The binder covered a surface where strands and loops bearing aromatic and proline side chains lay beside a helix with two exposed aspartates. This surface belonged to a Cyanovirin-N domain-containing protein from Mortierellaceae.

Target sequence: MKFTSITVAATAFVATTVSAAQPFSWGCSSPVRYYGAKDLNADIMQARTNWNNERTLFNGRSISFSARYLQLTCTANSDNASSVLQSDCWGAMSWLWNTVRADVMDAKGFVPRSCWVQNGSLYTKWDSK

Starting binder sequence: DEEEEEFEVDEDVVKEAYKLFKAGDIEGFKKYLKENGYSDEEIDYTAKKASIQLEPAPGHEQNIINQIRWNLSARRAVRFDEEEKAKQ

A model of the two together, with the target as the first chain:
Amino acid sequence: MKFTSITVAATAFVATTVSAAQPFSWGCSSPVRYYGAKDLNADIMQARTNWNNERTLFNGRSISFSARYLQLTCTANSDNASSVLQSDCWGAMSWLWNTVRADVMDAKGFVPRSCWVQNGSLYTKWDSK
Amino acid sequence: DEEEEEFEVDEDVVKEAYKLFKAGDIEGFKKYLKENGYSDEEIDYTAKKASIQLEPAPGHEQNIINQIRWNLSARRAVRFDEEEKAKQ
């Protein structure tokens, strides 16, 4: 096997796909009125600050934090008991946010009560407080 | 008594819209949603978002269905907010 194609395989050209070779599924609850909620992007970006690191999240464990408007949670839940990195949680949350952000930001004053994304290795979500 | 300005979507409407979309019948998709009370703006936005490619995988069909459901509900919330502001 040639080593040279490793750099090509390590490119970010599939970074928006399944991070653990497992498919994503996702969804959101219908939007509901949330008086005072603004700039949910700032809350989502706290997941980057808190989770974009190489610490291990062991299978069966959860990490979470409370932001201004949202509670964010990531759970390692692999069928083969594999652990993940906390940065996989950020990657999944980032994918979820990119998927829904335009709609959430356009519907000022309305927030889905929750949005989630999962694959075969993890389940991550946010809930409005 | 939960006070919700909630923008539910009829699941039968979502499933039929998906079937038309999957078949590539975009004009049928738009016509069907129009007949079910959605505006051209809501429909066009939803079609655009649903056409964004996701990697095929188990659950791919459900992800497109979830996209259509999400966009139809969210775009109605946007329209509602715009109408409320127009009354000021």

All structures were predicted, and all outcomes were computed from the modelled interfaces rather than measured. Each variant was compared with its parent, the best design at that point.

## Variant 1: W70L

W70L reduced predicted binding. In the parent, Trp70 of binder helix 4 lay against target Trp26, Cys28, Pro31, Val100, Val104 and Pro112 and hydrogen-bonded to Asp103. Leucine, although hydrophobic, was probably too small to span this patch, but the variant could not be placed reliably on the target.

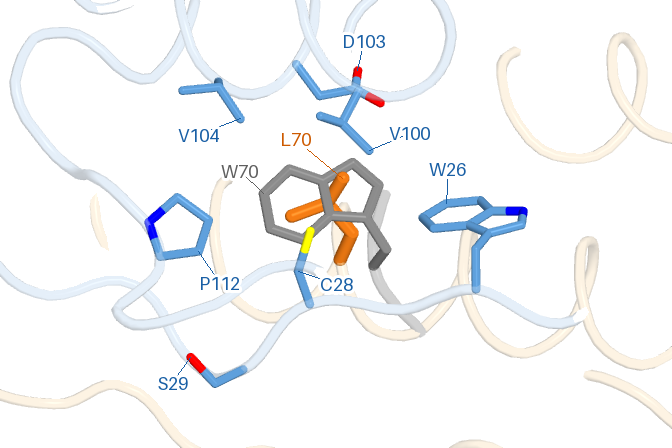
W70L, with the old side chain in gray, the new one in orange and target residues, including Trp26, Asp103 and Pro112, in blue. Here and below, any dashes link polar atoms that lie close in one sampled model; only those that persist from model to model count as bonds in the text.

## Variant 2: W70Q

With W70Q, computed binding went down sharply. The model settled on no dependable arrangement of the two proteins. Glutamine can donate a hydrogen bond, as tryptophan does, yet fared worse than leucine, suggesting that the broad nonpolar ring was what this site chiefly needed.

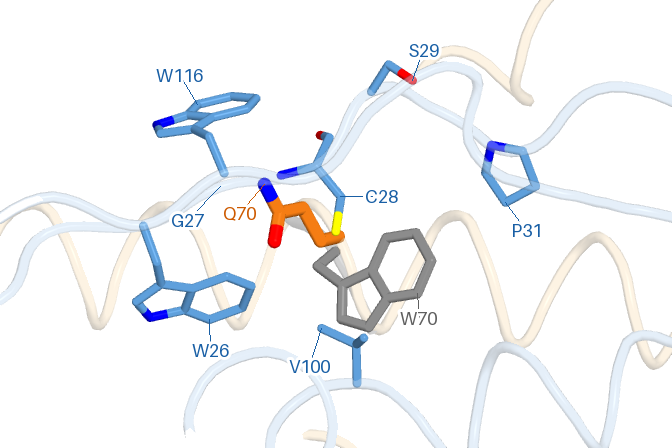
W70Q, overlaid on the parent's pose, near target Trp26, Cys28 and Pro31.

## Variant 3: N66D and A74G

The pair N66D and A74G ranked far lower than the parent. On helix 4, Asn66 had hydrogen-bonded to the backbone of target Trp26, and Ala74 had rested on target Asp103. Aspartate lacks the amide donor and glycine tends to loosen helices, so either could have been responsible; the variant's position was too uncertain to reveal new contacts.

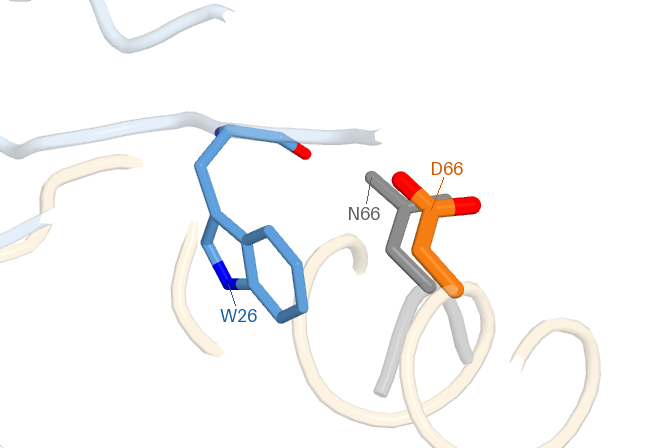
N66D, overlaid on the parent's pose, beside target Trp26.

## Variant 4: E5Y

E5Y left predicted binding essentially unchanged. Glu5, in the binder's N-terminal loop, had formed a salt bridge with target Arg33, whereas tyrosine only grazed Pro31, Val32 and Arg33. Elsewhere, target Asp103 exchanged a salt bridge with binder Arg75 for one with Lys49. The parent was retained.

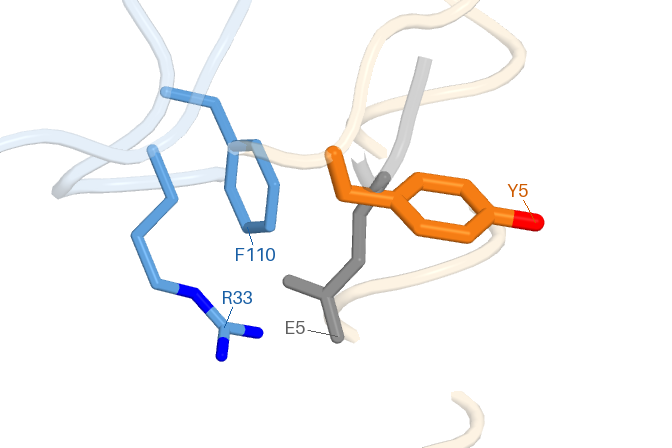
E5Y with target Arg33 and Phe110.

## Variant 5: E5W

E5W ranked about level with the parent and was not kept. Tryptophan gave up the salt bridge to target Arg33 and found no lasting contact of its own. Together with E5Y, this suggested that the bridge contributed little, as is common for ion pairs on flexible loops.

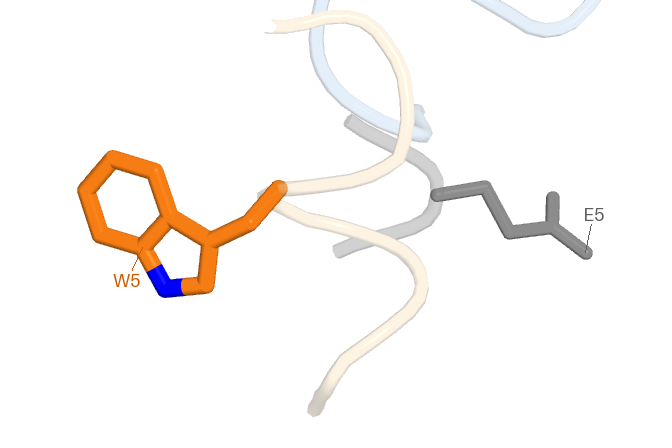
E5W, with the parent overlaid on the variant's pose and no target residue near enough to draw.

## Variant 6: Q67R

Q67R greatly improved predicted binding, and this variant became the parent. Gln67 of helix 4 had simply leaned on target Trp26. Arginine preserved that contact while adding a hydrogen bond to the backbone of target Thr99 and a salt bridge with Asp103. Its long, positively charged side chain appeared well suited to linking the aromatic and acidic parts of the site. The binder also shifted, moving its Tyr45 from target Asp103 to Asp106.

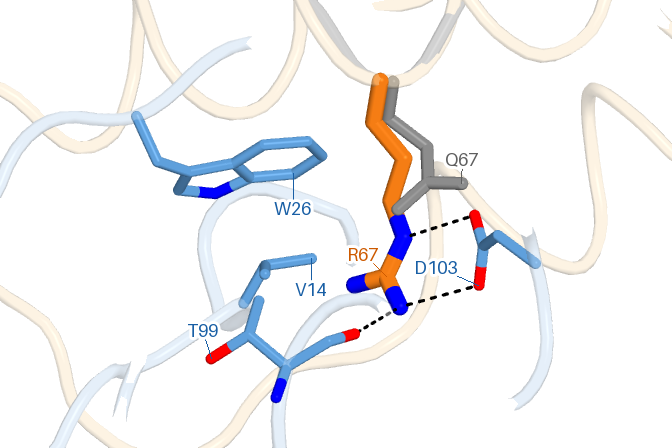
Q67R, with the parent overlaid on the variant's pose, among target Trp26, Thr99 and Asp103.

## Variant 7: K49R and Q53E

Computed binding went up with K49R and Q53E, and both were carried forward. Arg49 of helix 3 kept the lysine's packing and salt bridge with target Asp103. Loop residue Glu53 brushed target Trp26, where glutamine had had no stable partner. The binder moved again, and its Trp70 gained packing against target Asp103. This adjusted fit may explain the gain, which could not be assigned to either replacement alone.

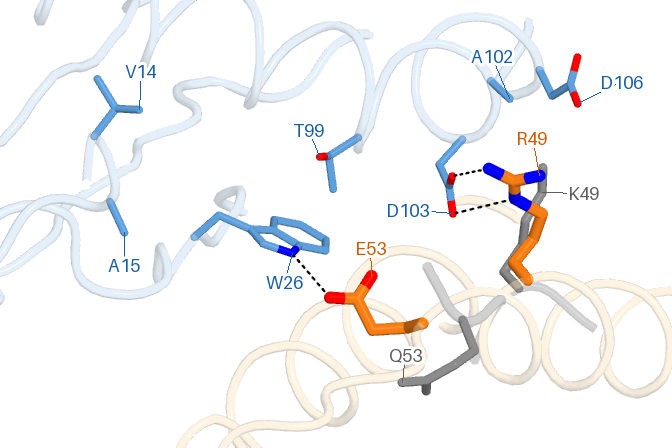
K49R and Q53E with target Trp26, Thr99, Asp103 and Asp106.

## Variant 8: A77L

A77L made no appreciable difference to predicted binding and was not adopted. Like alanine, leucine at this helix 4 position sat against target Pro31 and Phe110. Neighbouring contacts were both gained and lost, including the loss of binder Phe7 against target Phe110, so the extra bulk seemed merely to redistribute packing.

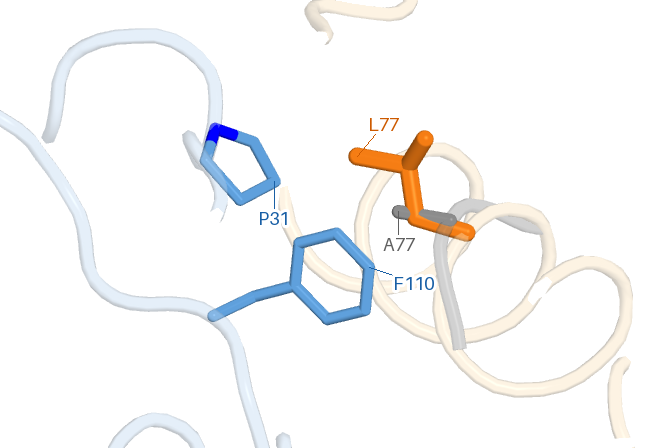
A77L beside target Pro31 and Phe110.

## Variant 9: E53D and D81Y

Together, E53D and D81Y were expected to reduce affinity. On helix 4, Tyr81 still met target Phe110 but replaced the aspartate's salt bridge to target Arg33 with packing alone. The shorter Asp53 lost a marginal contact with target Trp26. The missing charge pair was the likelier cause, though it was not tested separately.

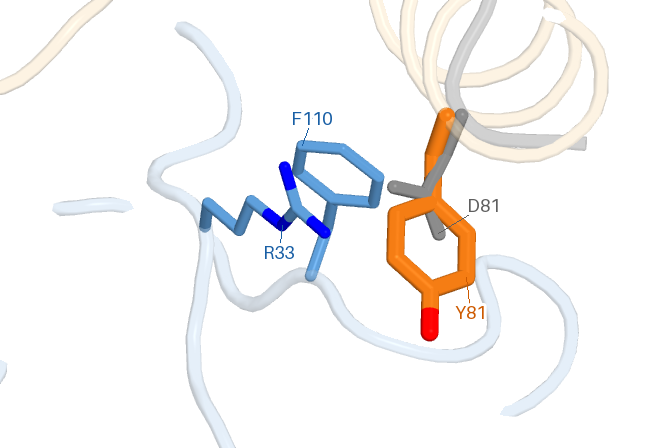
D81Y with target Arg33 and Phe110.

## Variant 10: F7Q and Y45F

Predicted binding fell steeply with F7Q and Y45F. Binder loop residue Phe7 had covered target Pro31 and Phe110, while glutamine scarcely reached Pro31. On helix 3, Phe45 stayed against target Asp106 but lacked the hydroxyl that had hydrogen-bonded to it. The nonpolar loss, the polar loss or both could have mattered.

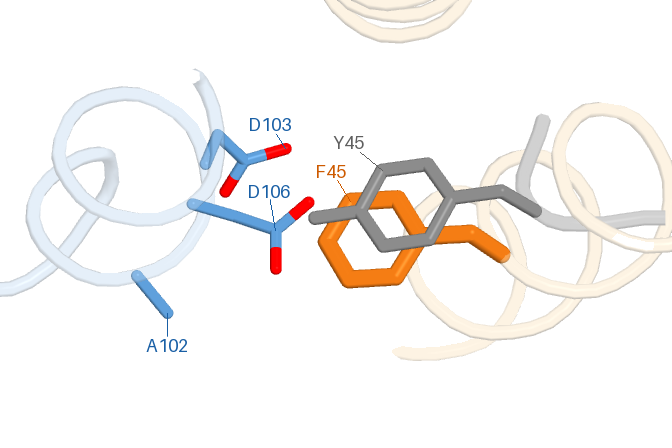
Y45F near target Ala102, Asp103 and Asp106.

## Variant 11: N66H and A74E

The variant carrying N66H and A74E ranked far lower. Histidine lost the asparagine's hydrogen bond to the backbone of target Trp26 and its packing against Gly27. Binder Ala74 had only skimmed target Pro31 and Ala107, whereas glutamate pressed against Ala107 and the negatively charged Asp103. Repulsion plausibly compounded the lost hydrogen bond.

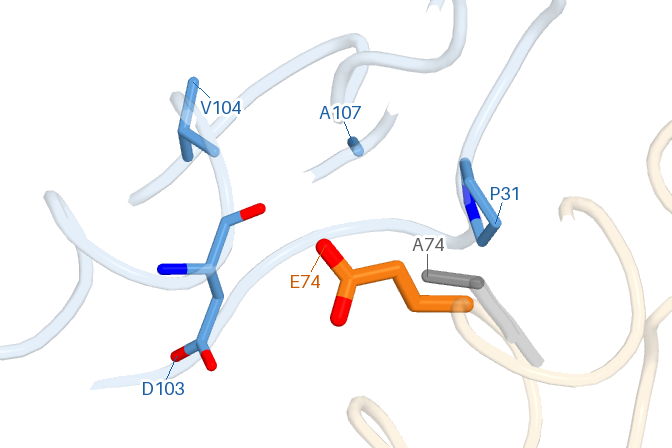
A74E among target Pro31, Asp103, Val104 and Ala107.

## Variant 12: N71E

N71E strongly reduced predicted binding. Asn71 of helix 4 had hydrogen-bonded to target Asp103, and glutamate put a like charge there instead. The binder shifted, and its Arg49 and Trp70 also lost interactions with that aspartate. As a single replacement, this gave clearer evidence that negative charge was poorly tolerated beside Asp103.

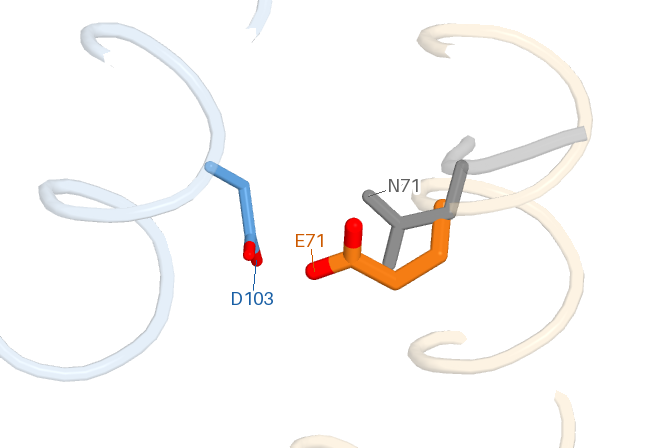
N71E beside target Asp103.

## Variant 13: A57V

Computed binding held steady with A57V, and the parent was kept. Ala57, in a binder loop, had touched target Pro23, while valine made no persistent contact. That peripheral interaction therefore appeared dispensable.

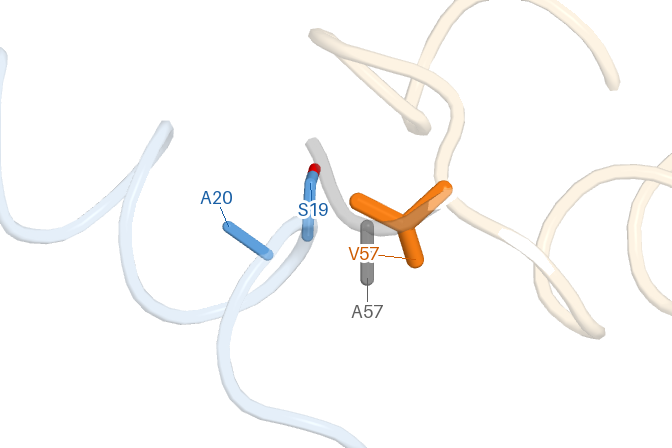
A57V, with the parent overlaid on the variant's pose, near target Ser19 and Ala20.

## Variant 14: S73W and A74F

S73W with A74F was expected to reduce affinity greatly. Both helix 4 positions gained contacts: Trp73 extended from target Pro31 to Ser29 and Ser30, and Phe74 met a patch including Asp103, Val104 and Phe110. However, the binder was displaced, its Tyr45 moving from target Asp106 to Asp103 and its Arg49 no longer resting on Asp103. One or both rings may have been too bulky for such a close-fitting helix face.

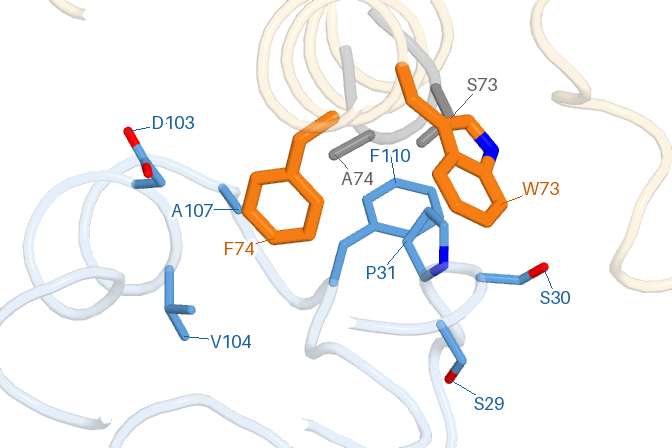
S73W and A74F with target Ser29, Pro31, Asp103 and Phe110.

## Variant 15: F7L and E53R

F7L combined with E53R ranked lower than the parent. Leucine did not maintain the phenylalanine's contacts with target Pro31 and Phe110, and Arg53 traded a faint contact with target Trp26 for one with Thr99. Loss of the ring offered the simpler explanation, although the charge reversal could also have contributed.

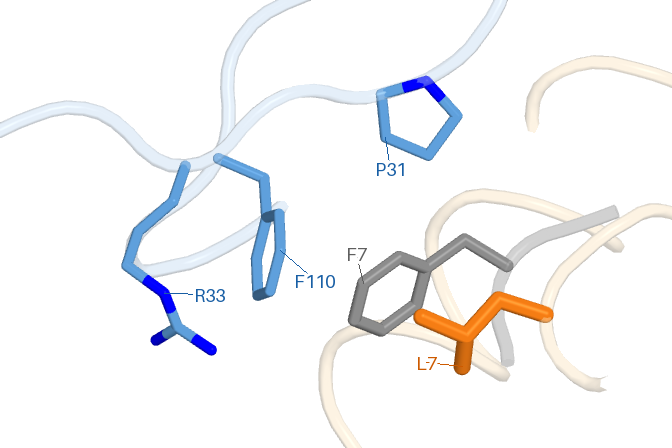
F7L with target Pro31, Arg33 and Phe110.

## Variant 16: R67K

R67K caused a large drop in predicted binding. Lysine made the same kinds of contact as arginine with target Trp26, Thr99 and Asp103, so these did not explain the result. Nearby, binder Asn63 lost its hydrogen bond to the backbone of target Trp26, amid other rearrangements. Arginine's broad, flat guanidinium group may have supported a geometry that lysine could not.

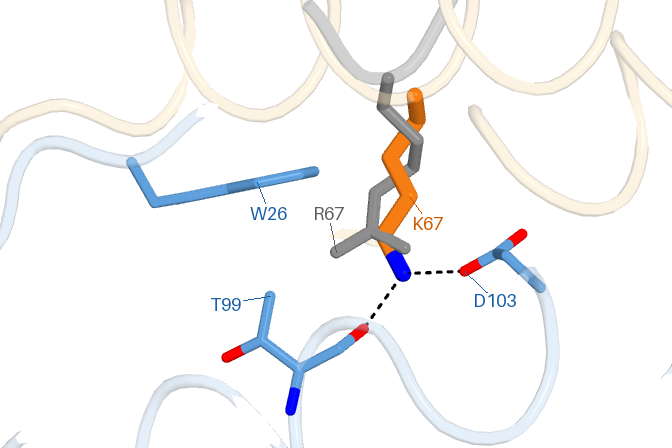
R67K among target Trp26, Thr99 and Asp103.

## The resulting design and the target's preferences

The best design was variant 7, which carried K49R, Q53E and Q67R. It ranked far higher than the starting binder, and its interface was predicted with confidence.

Final binder sequence: DEEEEEFEVDEDVVKEAYKLFKAGDIEGFKKYLKENGYSDEEIDYTAKRASIELEPAPGHEQNIINRIRWNLSARRAVRFDEEEKAKQ

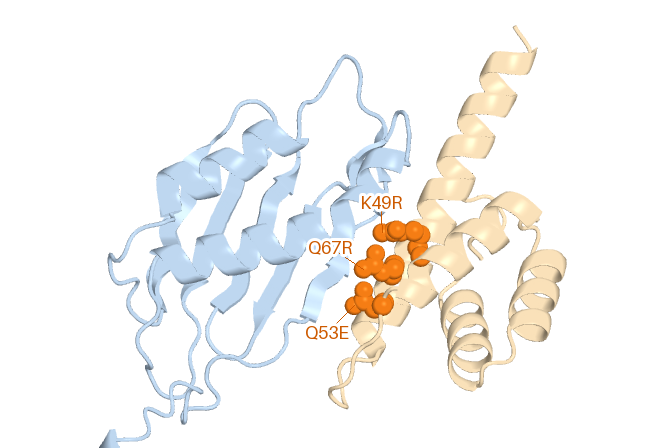
The final complex, with the target in pale blue, the binder in pale orange and the side chains from K49R, Q53E and Q67R as orange spheres.

The predictions favored an interface carried by binder helix 4, with tryptophan at position 70 against target Cys28, Pro31 and Pro112. They also favored positive charges and hydrogen-bond donors around target Asp103: specifically arginine at 67 and asparagine at 71, accompanied by Arg49. Less directly, paired replacements supported keeping an aromatic ring at binder position 7 for target Pro31 and Phe110, tyrosine at 45 for Asp106, asparagine at 66 for the Trp26 backbone, alanine at 74, and an acid at 81 for Arg33.

Larger side chains at binder positions 5, 57 and 77 brought no predicted benefit. The changes to avoid were shrinking Trp70, substituting lysine for Arg67, placing an acid beside target Asp103, and crowding binder positions 73 and 74 with large rings.